# A nanobody against a bacterial cold-shock protein

The target is a bacterial cold-shock protein, a small β-barrel that binds single-stranded nucleic acids.

Target sequence: MQQGTVKWFNEQKGYGFIEPSEGGNDIFVHISAVQQAGMQTLREGQKIGFEPQQDPKTNKTSAGNLQEVA

Starting nanobody: QVQLVESGGGSVQAGGSLRLSCAASGSLDDDYAPGWFRQAPGKEREGVAALIIIRGKTYYADSVKGRFTVSLDNAKNTVYLQMNSLKPEDTALYYCAATKITGMYILNPKDWDYWGQGTQVTVSA

Predicted complex (target, then binder):
Amino acid sequence: MQQGTVKWFNEQKGYGFIEPSEGGNDIFVHISAVQQAGMQTLREGQKIGFEPQQDPKTNKTSAGNLQEVA
Amino acid sequence: QVQLVESGGGSVQAGGSLRLSCAASGSLDDDYAPGWFRQAPGKEREGVAALIIIRGKTYYADSVKGRFTVSLDNAKNTVYLQMNSLKPEDTALYYCAATKITGMYILNPKDWDYWGQGTQVTVSA
């Protein structure tokens, strides 16, 4: 489980990017992962827990297992 | 399918400038990210710059931030990399790349689908 900050999220396109707190490249997050975590959207600057996951069909990487940070 | 052809590489002295061009033969609409990567001899390919078209957001490796600028000319379907204040450590084979935004670490070459052949940039001391 990593921590990050939401860099931006576009509700109409259904995706955005998270900046990992430990550094490294920003990671894509899809609205389906947001909804699976019980949220409706993400806001710029929101702190969030995540795990990098690979889509088995495409081998592309997305943030999953999102967790709100108090 | 996107086909990418780079041009503009060459040799330049440290402190000089070069502009790389990448002609794309497919659609680079809002669902795509174009970008630039490079590979020096004996090193792994690394991300240099990327553009997220829908937001107009640009991303740069720390080593080039403030010196390089990525841009897209929609009318010419061409991606540019303006490289200023060049250093010998910028010497590398530079690749244009593009990918559909469906999952990625930005600037991680493994998440990018389409690649050009590369153009050599050599910066002498």
């Amino acid at each position: 489980m990593q921590q990050g900050t939401v860099k931006w999220f576009n509700e109409q396109k259904g995706y955005g990017f998270i900046e990992p707190s430990e550094g490294g490249n920003d990671i894509f997050v899809h609205i389906s992962a947001v909804q699976q975590a019980g949220m409706q959207t993400l806001r710029e600057g929101q702190k969030i827990g995540f795990e990098p996951q690979q889509d088995p069909k495409t081998n592309k990487t997305s943030a999953g297992n999102l967790q709100e940070v108090a | 399918q996107v086909q990418l052809v780079e041009s503009g590489g060459g040799s330049v002295q440290a402190g000089g400038s070069l502009r790389l061009s990448c002609a794309a033969s497919g659609s680079l609409d809002d669902d795509y990210a174009p970008g630039w990567f490079r590979q020096a001899p004996g090193k792994e390919r690394e991300g240099v710059a990327a553009l997220i078209i829908i937001r107009g957001k640009t991303y740069y490796a720390d080593s080039v931030k403030g010196r390089f600028t990525v841009s897209l000319d929609n009318a010419k379907n061409t991606v540019y990399l303006q490289m200023n204040s060049l250093k010998p450590e910028d010497t590398a084979l530079y690749y244009c790349a593009a990918t559909k935004i469906t999952g990625m670490y930005i600037l991680n070459p493994k998440d990018w689908d389409y690649w050009g052949q590369g153009t050599q940039v050599t910066v002498s001391a």

Residues are numbered sequentially along each chain rather than by an antibody scheme, and belong to the nanobody unless marked as the target's. All structures and effects on binding come from computation, not measurement.

The nanobody sits across the target's strands. In CDR3, Ile101 rests on target Tyr15, Phe17 and Phe28, while Met104, Tyr105 and Ile106 add packing and backbone hydrogen bonds. CDR2 covers target Trp8. Salt bridges join Asp31 of CDR1 to target Lys13, and Asp113 of CDR3 to target Lys60. This design is the first baseline, and a variant replaces the baseline only by improving on it.

## 1. Met104→Glu

Met104→Glu is expected to reduce affinity sharply. The methionine lies against target Phe17, and its backbone hydrogen-bonds with those of target Phe28 and Thr61. With glutamate, no reliable binding pose emerges, probably because a charge is costly to bury against an aromatic ring.

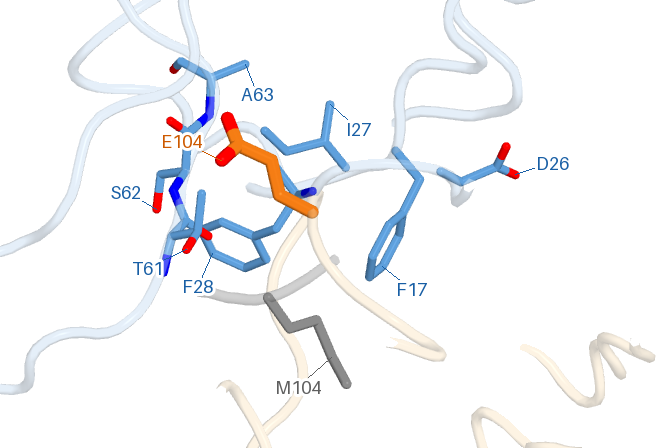
Met104→Glu laid onto the baseline pose near target Phe17, Phe28 and Thr61, with the old side chain gray, the new one orange and target residues blue. The close-ups each come from a single predicted structure, whose polar contacts are dashed; only those that persist from model to model count as bonds in the text.

## 2. Tyr105→Leu

With Tyr105→Leu in CDR3, predicted affinity falls. Tyrosine packs against target Asn25, Ile27, Pro52 and Thr61; leucine keeps the others but loses Pro52. The smaller side chain seems unable to span the whole patch.

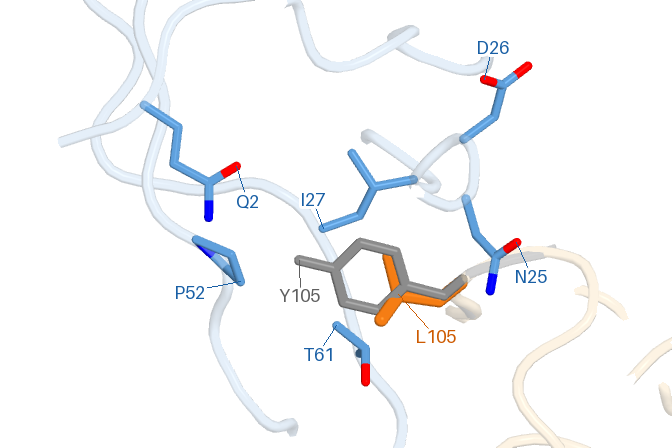
Tyr105→Leu with target Asn25, Ile27, Pro52 and Thr61.

## 3. Thr99→Glu

Thr99→Glu makes the nanobody less likely to bind, by the model. A hydrogen bond from this CDR3 position to target Lys60 becomes a salt bridge. That looks attractive, but Asp113 already pairs with this lysine, and another carboxylate may not repay the cost of shedding its water.

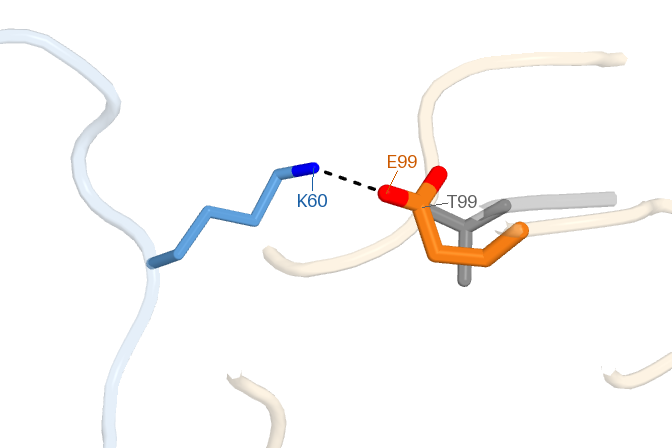
Thr99→Glu with target Lys60.

## 4. Lys100→Gln

Lys100→Gln leaves predicted affinity about the same, and the baseline stands. This CDR3 lysine hydrogen-bonds to target Lys60 through its backbone, whereas glutamine only grazes that residue. Neither the bond nor the side-chain charge appears essential.

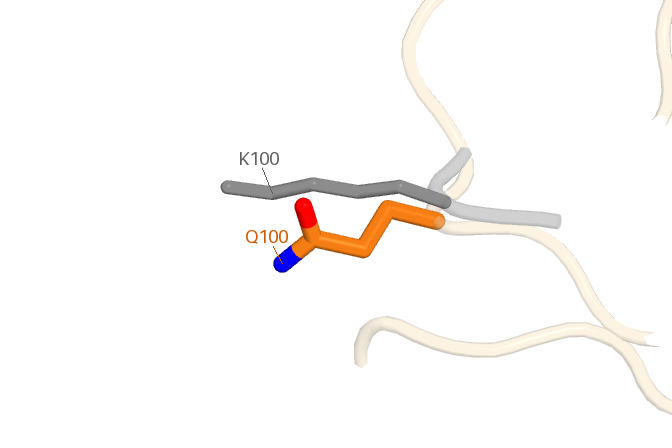
Lys100→Gln, with no target residue near enough to be drawn.

## 5. Lys57→Leu

Lys57→Leu is expected to enhance affinity and becomes the baseline. Both side chains merely brush target Trp8 from CDR2, but nearby Tyr59 trades its hydrogen bond to target Trp8 for one to target Asp26. The benefit may come from that rearrangement, or from removing a positive charge near a lysine-bearing surface.

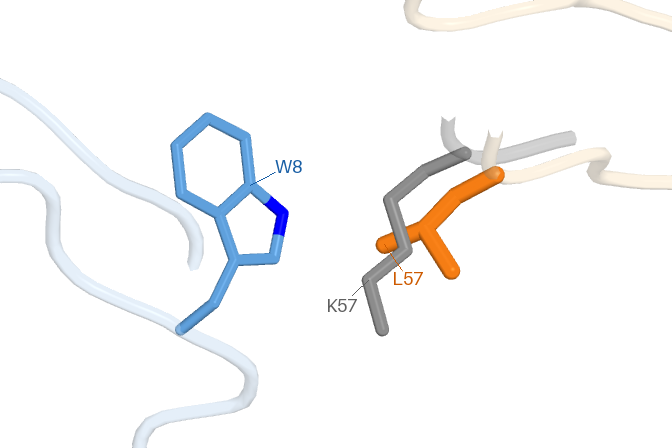
Lys57→Leu with target Trp8.

## 6. Gly103→Thr

Predicted affinity falls with Gly103→Thr. Glycine lightly touches target Phe28, Lys60, Thr61 and Ser62 from CDR3. Threonine packs against the last three, and Arg55 gains a salt bridge to target Glu44. However, Ile52 loses target Phe17, Tyr105 loses target Pro52, and Thr99 loses its bond to target Lys60. The added side chain seems to displace its neighbours.

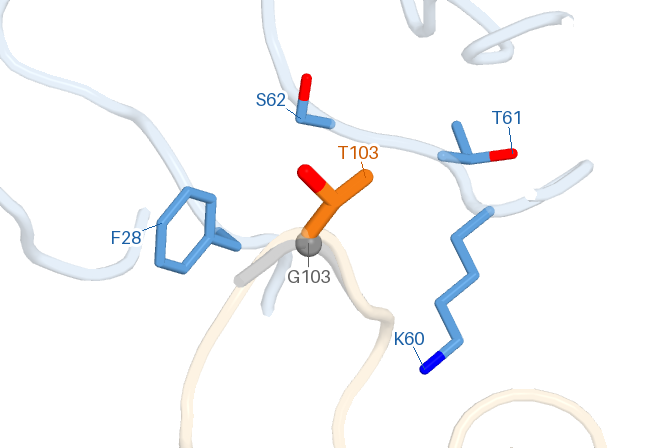
Gly103→Thr with target Phe28, Lys60, Thr61 and Ser62.

## 7. Gly103→Leu

Gly103→Leu is expected to reduce affinity. Leucine packs against target Phe28, Asp55, Lys60 and Ser62, and the Arg55 salt bridge appears again. The same Ile52 and Thr99 contacts are lost, as is the bond from Asp111 to the backbone of target Thr61. Both replacements suggest that the loop needs glycine's small size or backbone freedom.

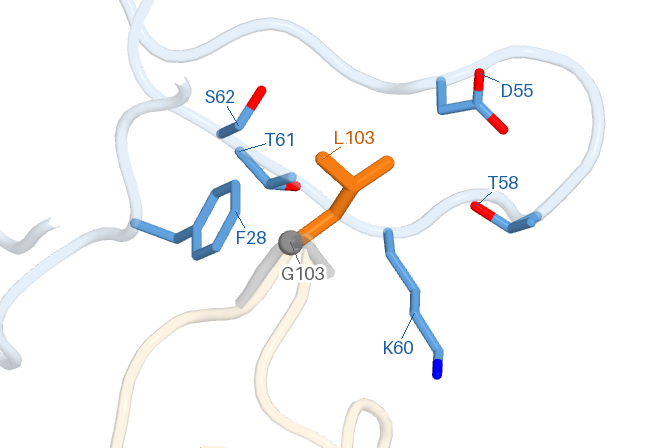
Gly103→Leu with target Phe28, Asp55, Lys60 and Ser62.

## 8. Ile101→Glu

By the model, the Ile101→Glu variant is far less likely to bind. Isoleucine nestles among target Tyr15, Phe17 and Phe28, and with glutamate the complex cannot be placed with confidence. These rings probably offer a carboxylate little in exchange for lost water.

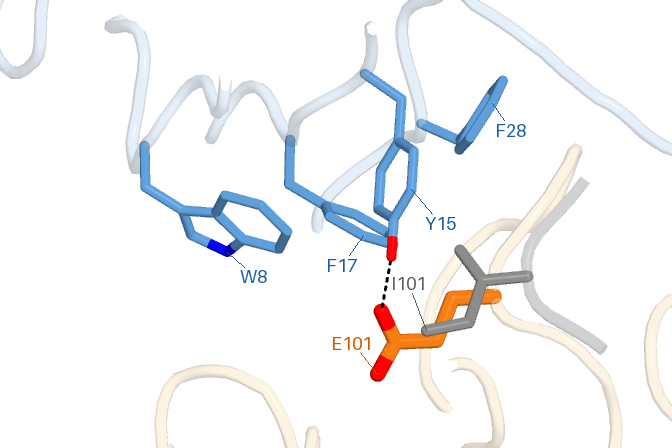
Ile101→Glu with target Trp8, Tyr15, Phe17 and Phe28.

## 9. Arg55→Pro

Arg55→Pro has little effect on predicted affinity and is not kept. Proline, like arginine, packs on target Trp8 from CDR2, suggesting that this contact needs no charge. Elsewhere, Asp30 gains a salt bridge to target Lys13, while Asp111 loses its bond to the backbone of target Thr61.

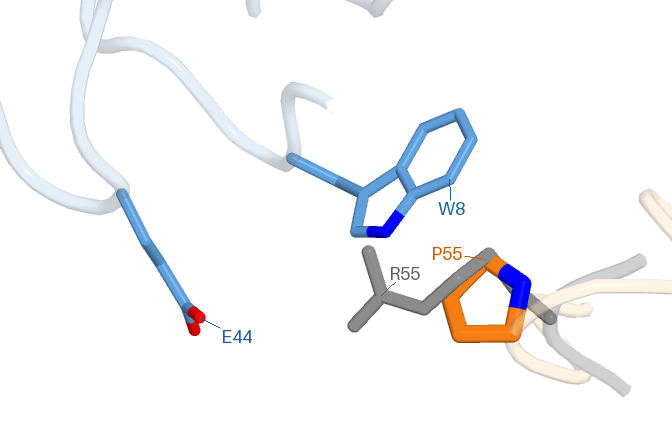
Arg55→Pro with target Trp8 and Glu44.

## 10. Leu57→Ser

Predicted affinity holds steady with Leu57→Ser, so leucine stays. Serine makes no lasting target contact, and Tyr59 loses its hydrogen bond to target Asp26. The earlier gain therefore probably owes more to removing lysine than to leucine's touch on target Trp8 or to that bond.

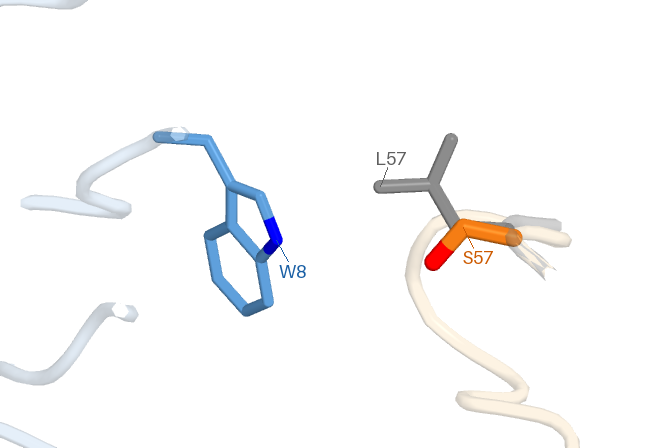
Leu57→Ser with target Trp8.

## 11. Asn108→Gln

Predicted affinity rises with Asn108→Gln, which joins Leu57 in the baseline. Either amide only skims target Asn25, but Lys110 gains a hydrogen bond to target Gln54. The longer side chain may act indirectly, by adjusting this stretch of CDR3.

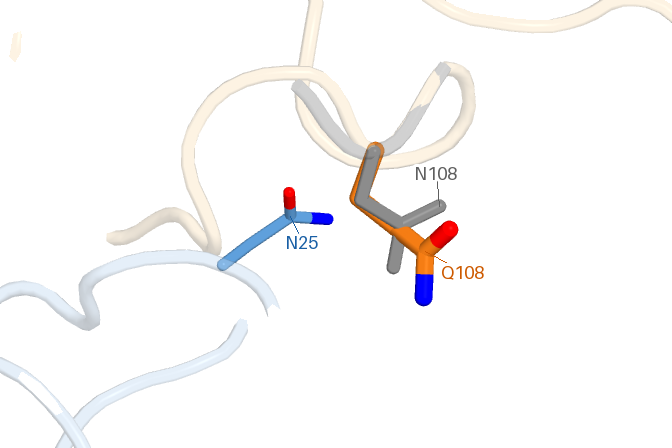
Asn108→Gln with target Asn25.

## 12. Thr102→Ser

Thr102→Ser is expected to leave affinity essentially unchanged and is set aside. Both CDR3 residues hydrogen-bond to target Lys60, so threonine's methyl group seems dispensable. Asp31 gains a bond to target Tyr15, while Thr99, Lys110 and Asp111 lose bonds to target Lys60, Gln54 and Thr61, respectively.

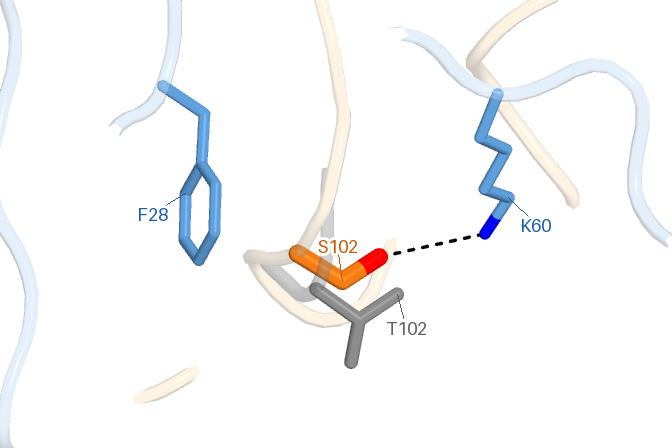
Thr102→Ser with target Phe28 and Lys60.

## 13. Lys110→Gly

The model rates Lys110→Gly less likely to bind. Lysine reaches from CDR3 to hydrogen-bond with target Gln54, Thr61 and the backbone of target Asn59. Glycine holds none of these, and Asp111 also loses a bond to target Thr61. The long side chain probably helps fasten this edge of the interface.

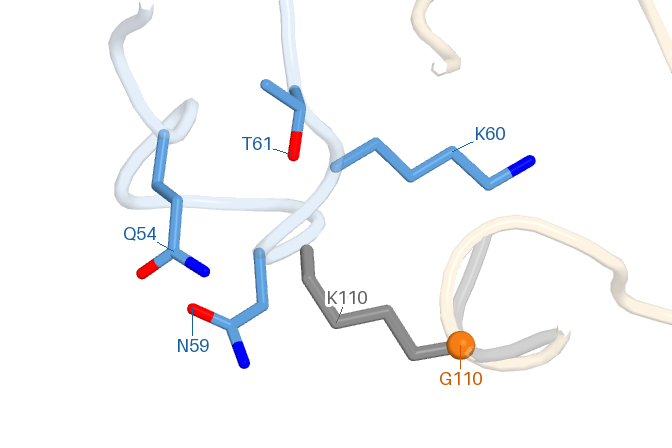
Lys110→Gly with target Gln54, Asn59 and Thr61.

## 14. Asp111→Trp

Predicted affinity falls steeply with Asp111→Trp. The CDR3 aspartate hydrogen-bonds to target Thr61, including its backbone, while the tryptophan variant yields no dependable pose. A bulky ring may not fit this polar site.

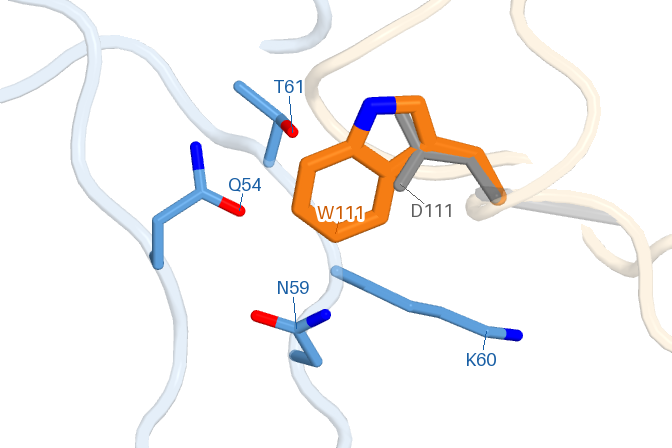
Asp111→Trp laid onto the baseline pose near target Gln54, Asn59, Lys60 and Thr61.

## 15. Asp31→Phe

Asp31→Phe is expected to reduce affinity greatly. Aspartate anchors CDR1 through its salt bridge to target Lys13, and with phenylalanine the model finds no convincing complex. Loss of the charge pair, added bulk or both could be responsible.

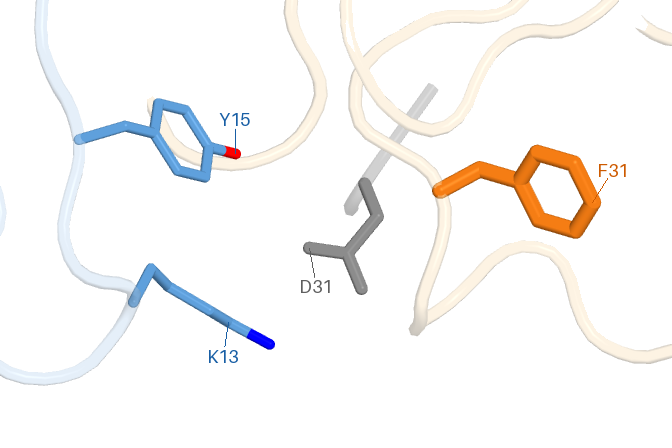
Asp31→Phe with target Lys13 and Tyr15.

## 16. Tyr59→Gln

With Tyr59→Gln, the modelled nanobody is much less likely to bind. Tyrosine packs against and hydrogen-bonds to target Asp26, whereas glutamine scarcely reaches target Asn25 and Asp26. Ile106, Lys110 and Asp111 also lose bonds to target Asn25, Gln54 and Thr61, respectively. The CDR2 ring may thus help hold CDR3 in place.

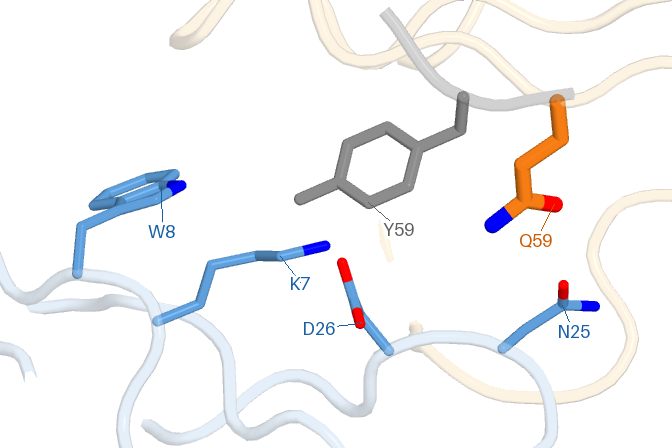
Tyr59→Gln with target Lys7, Trp8, Asn25 and Asp26.

## 17. Trp112→Tyr

Trp112→Tyr is expected to enhance affinity and is carried forward. Neither CDR3 ring keeps steady contact with the target. Asp31 gains packing on target Lys13 and a hydrogen bond to target Tyr15, and Ile106 gains packing on target Asp26. Lys110 and Asp111 lose bonds to target Gln54 and Thr61, respectively. The smaller ring may reseat the loops, though the contacts do not settle the cause.

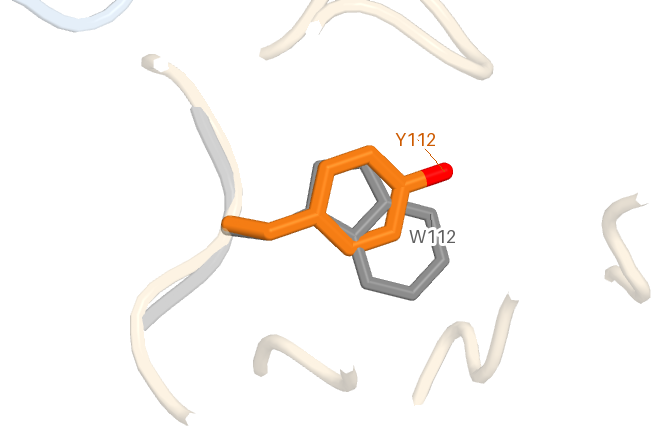
Trp112→Tyr, with no target residue near enough to be drawn.

## What the target wants from a binder

The best design carries Lys57→Leu/Asn108→Gln/Trp112→Tyr. Its interface is modelled with confidence, and its predicted affinity is far above that of the starting design.

Final nanobody: QVQLVESGGGSVQAGGSLRLSCAASGSLDDDYAPGWFRQAPGKEREGVAALIIIRGLTYYADSVKGRFTVSLDNAKNTVYLQMNSLKPEDTALYYCAATKITGMYILQPKDYDYWGQGTQVTVSA

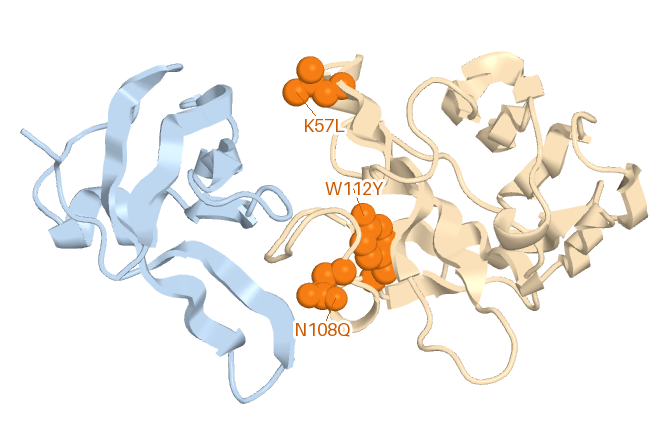
The final complex, with the target pale blue, the nanobody pale orange and the changed side chains as orange spheres.

The predictions favor nonpolar side chains on the target's aromatic face: Ile101 and Met104, accompanied by the unvaried Ile52, Ile54 and Ile106, cover target Trp8, Tyr15, Phe17 and Phe28. They favor tyrosine at 105, spanning target Ile27 and Pro52, and at 59, against target Asp26. Glycine at 103 appears to let CDR3 sit close.

Around this core, the favored partners are polar: Asp31 for target Lys13, Thr99 alongside the unvaried Asp113 for target Lys60, and Lys110 for target Asn59 and Thr61. Positions 55, 100 and 102 tolerate the replacements tried. The predicted gains all arise at positions with little or no direct contact, through an uncharged residue at 57, glutamine at 108 and tyrosine at 112.

The predictions argue against glutamate at 99, 101 or 104, added bulk at 103, aromatic rings in place of Asp31 or Asp111, and smaller side chains at 59, 105 or 110. They do not reward a new contact that comes at the expense of the surrounding fit.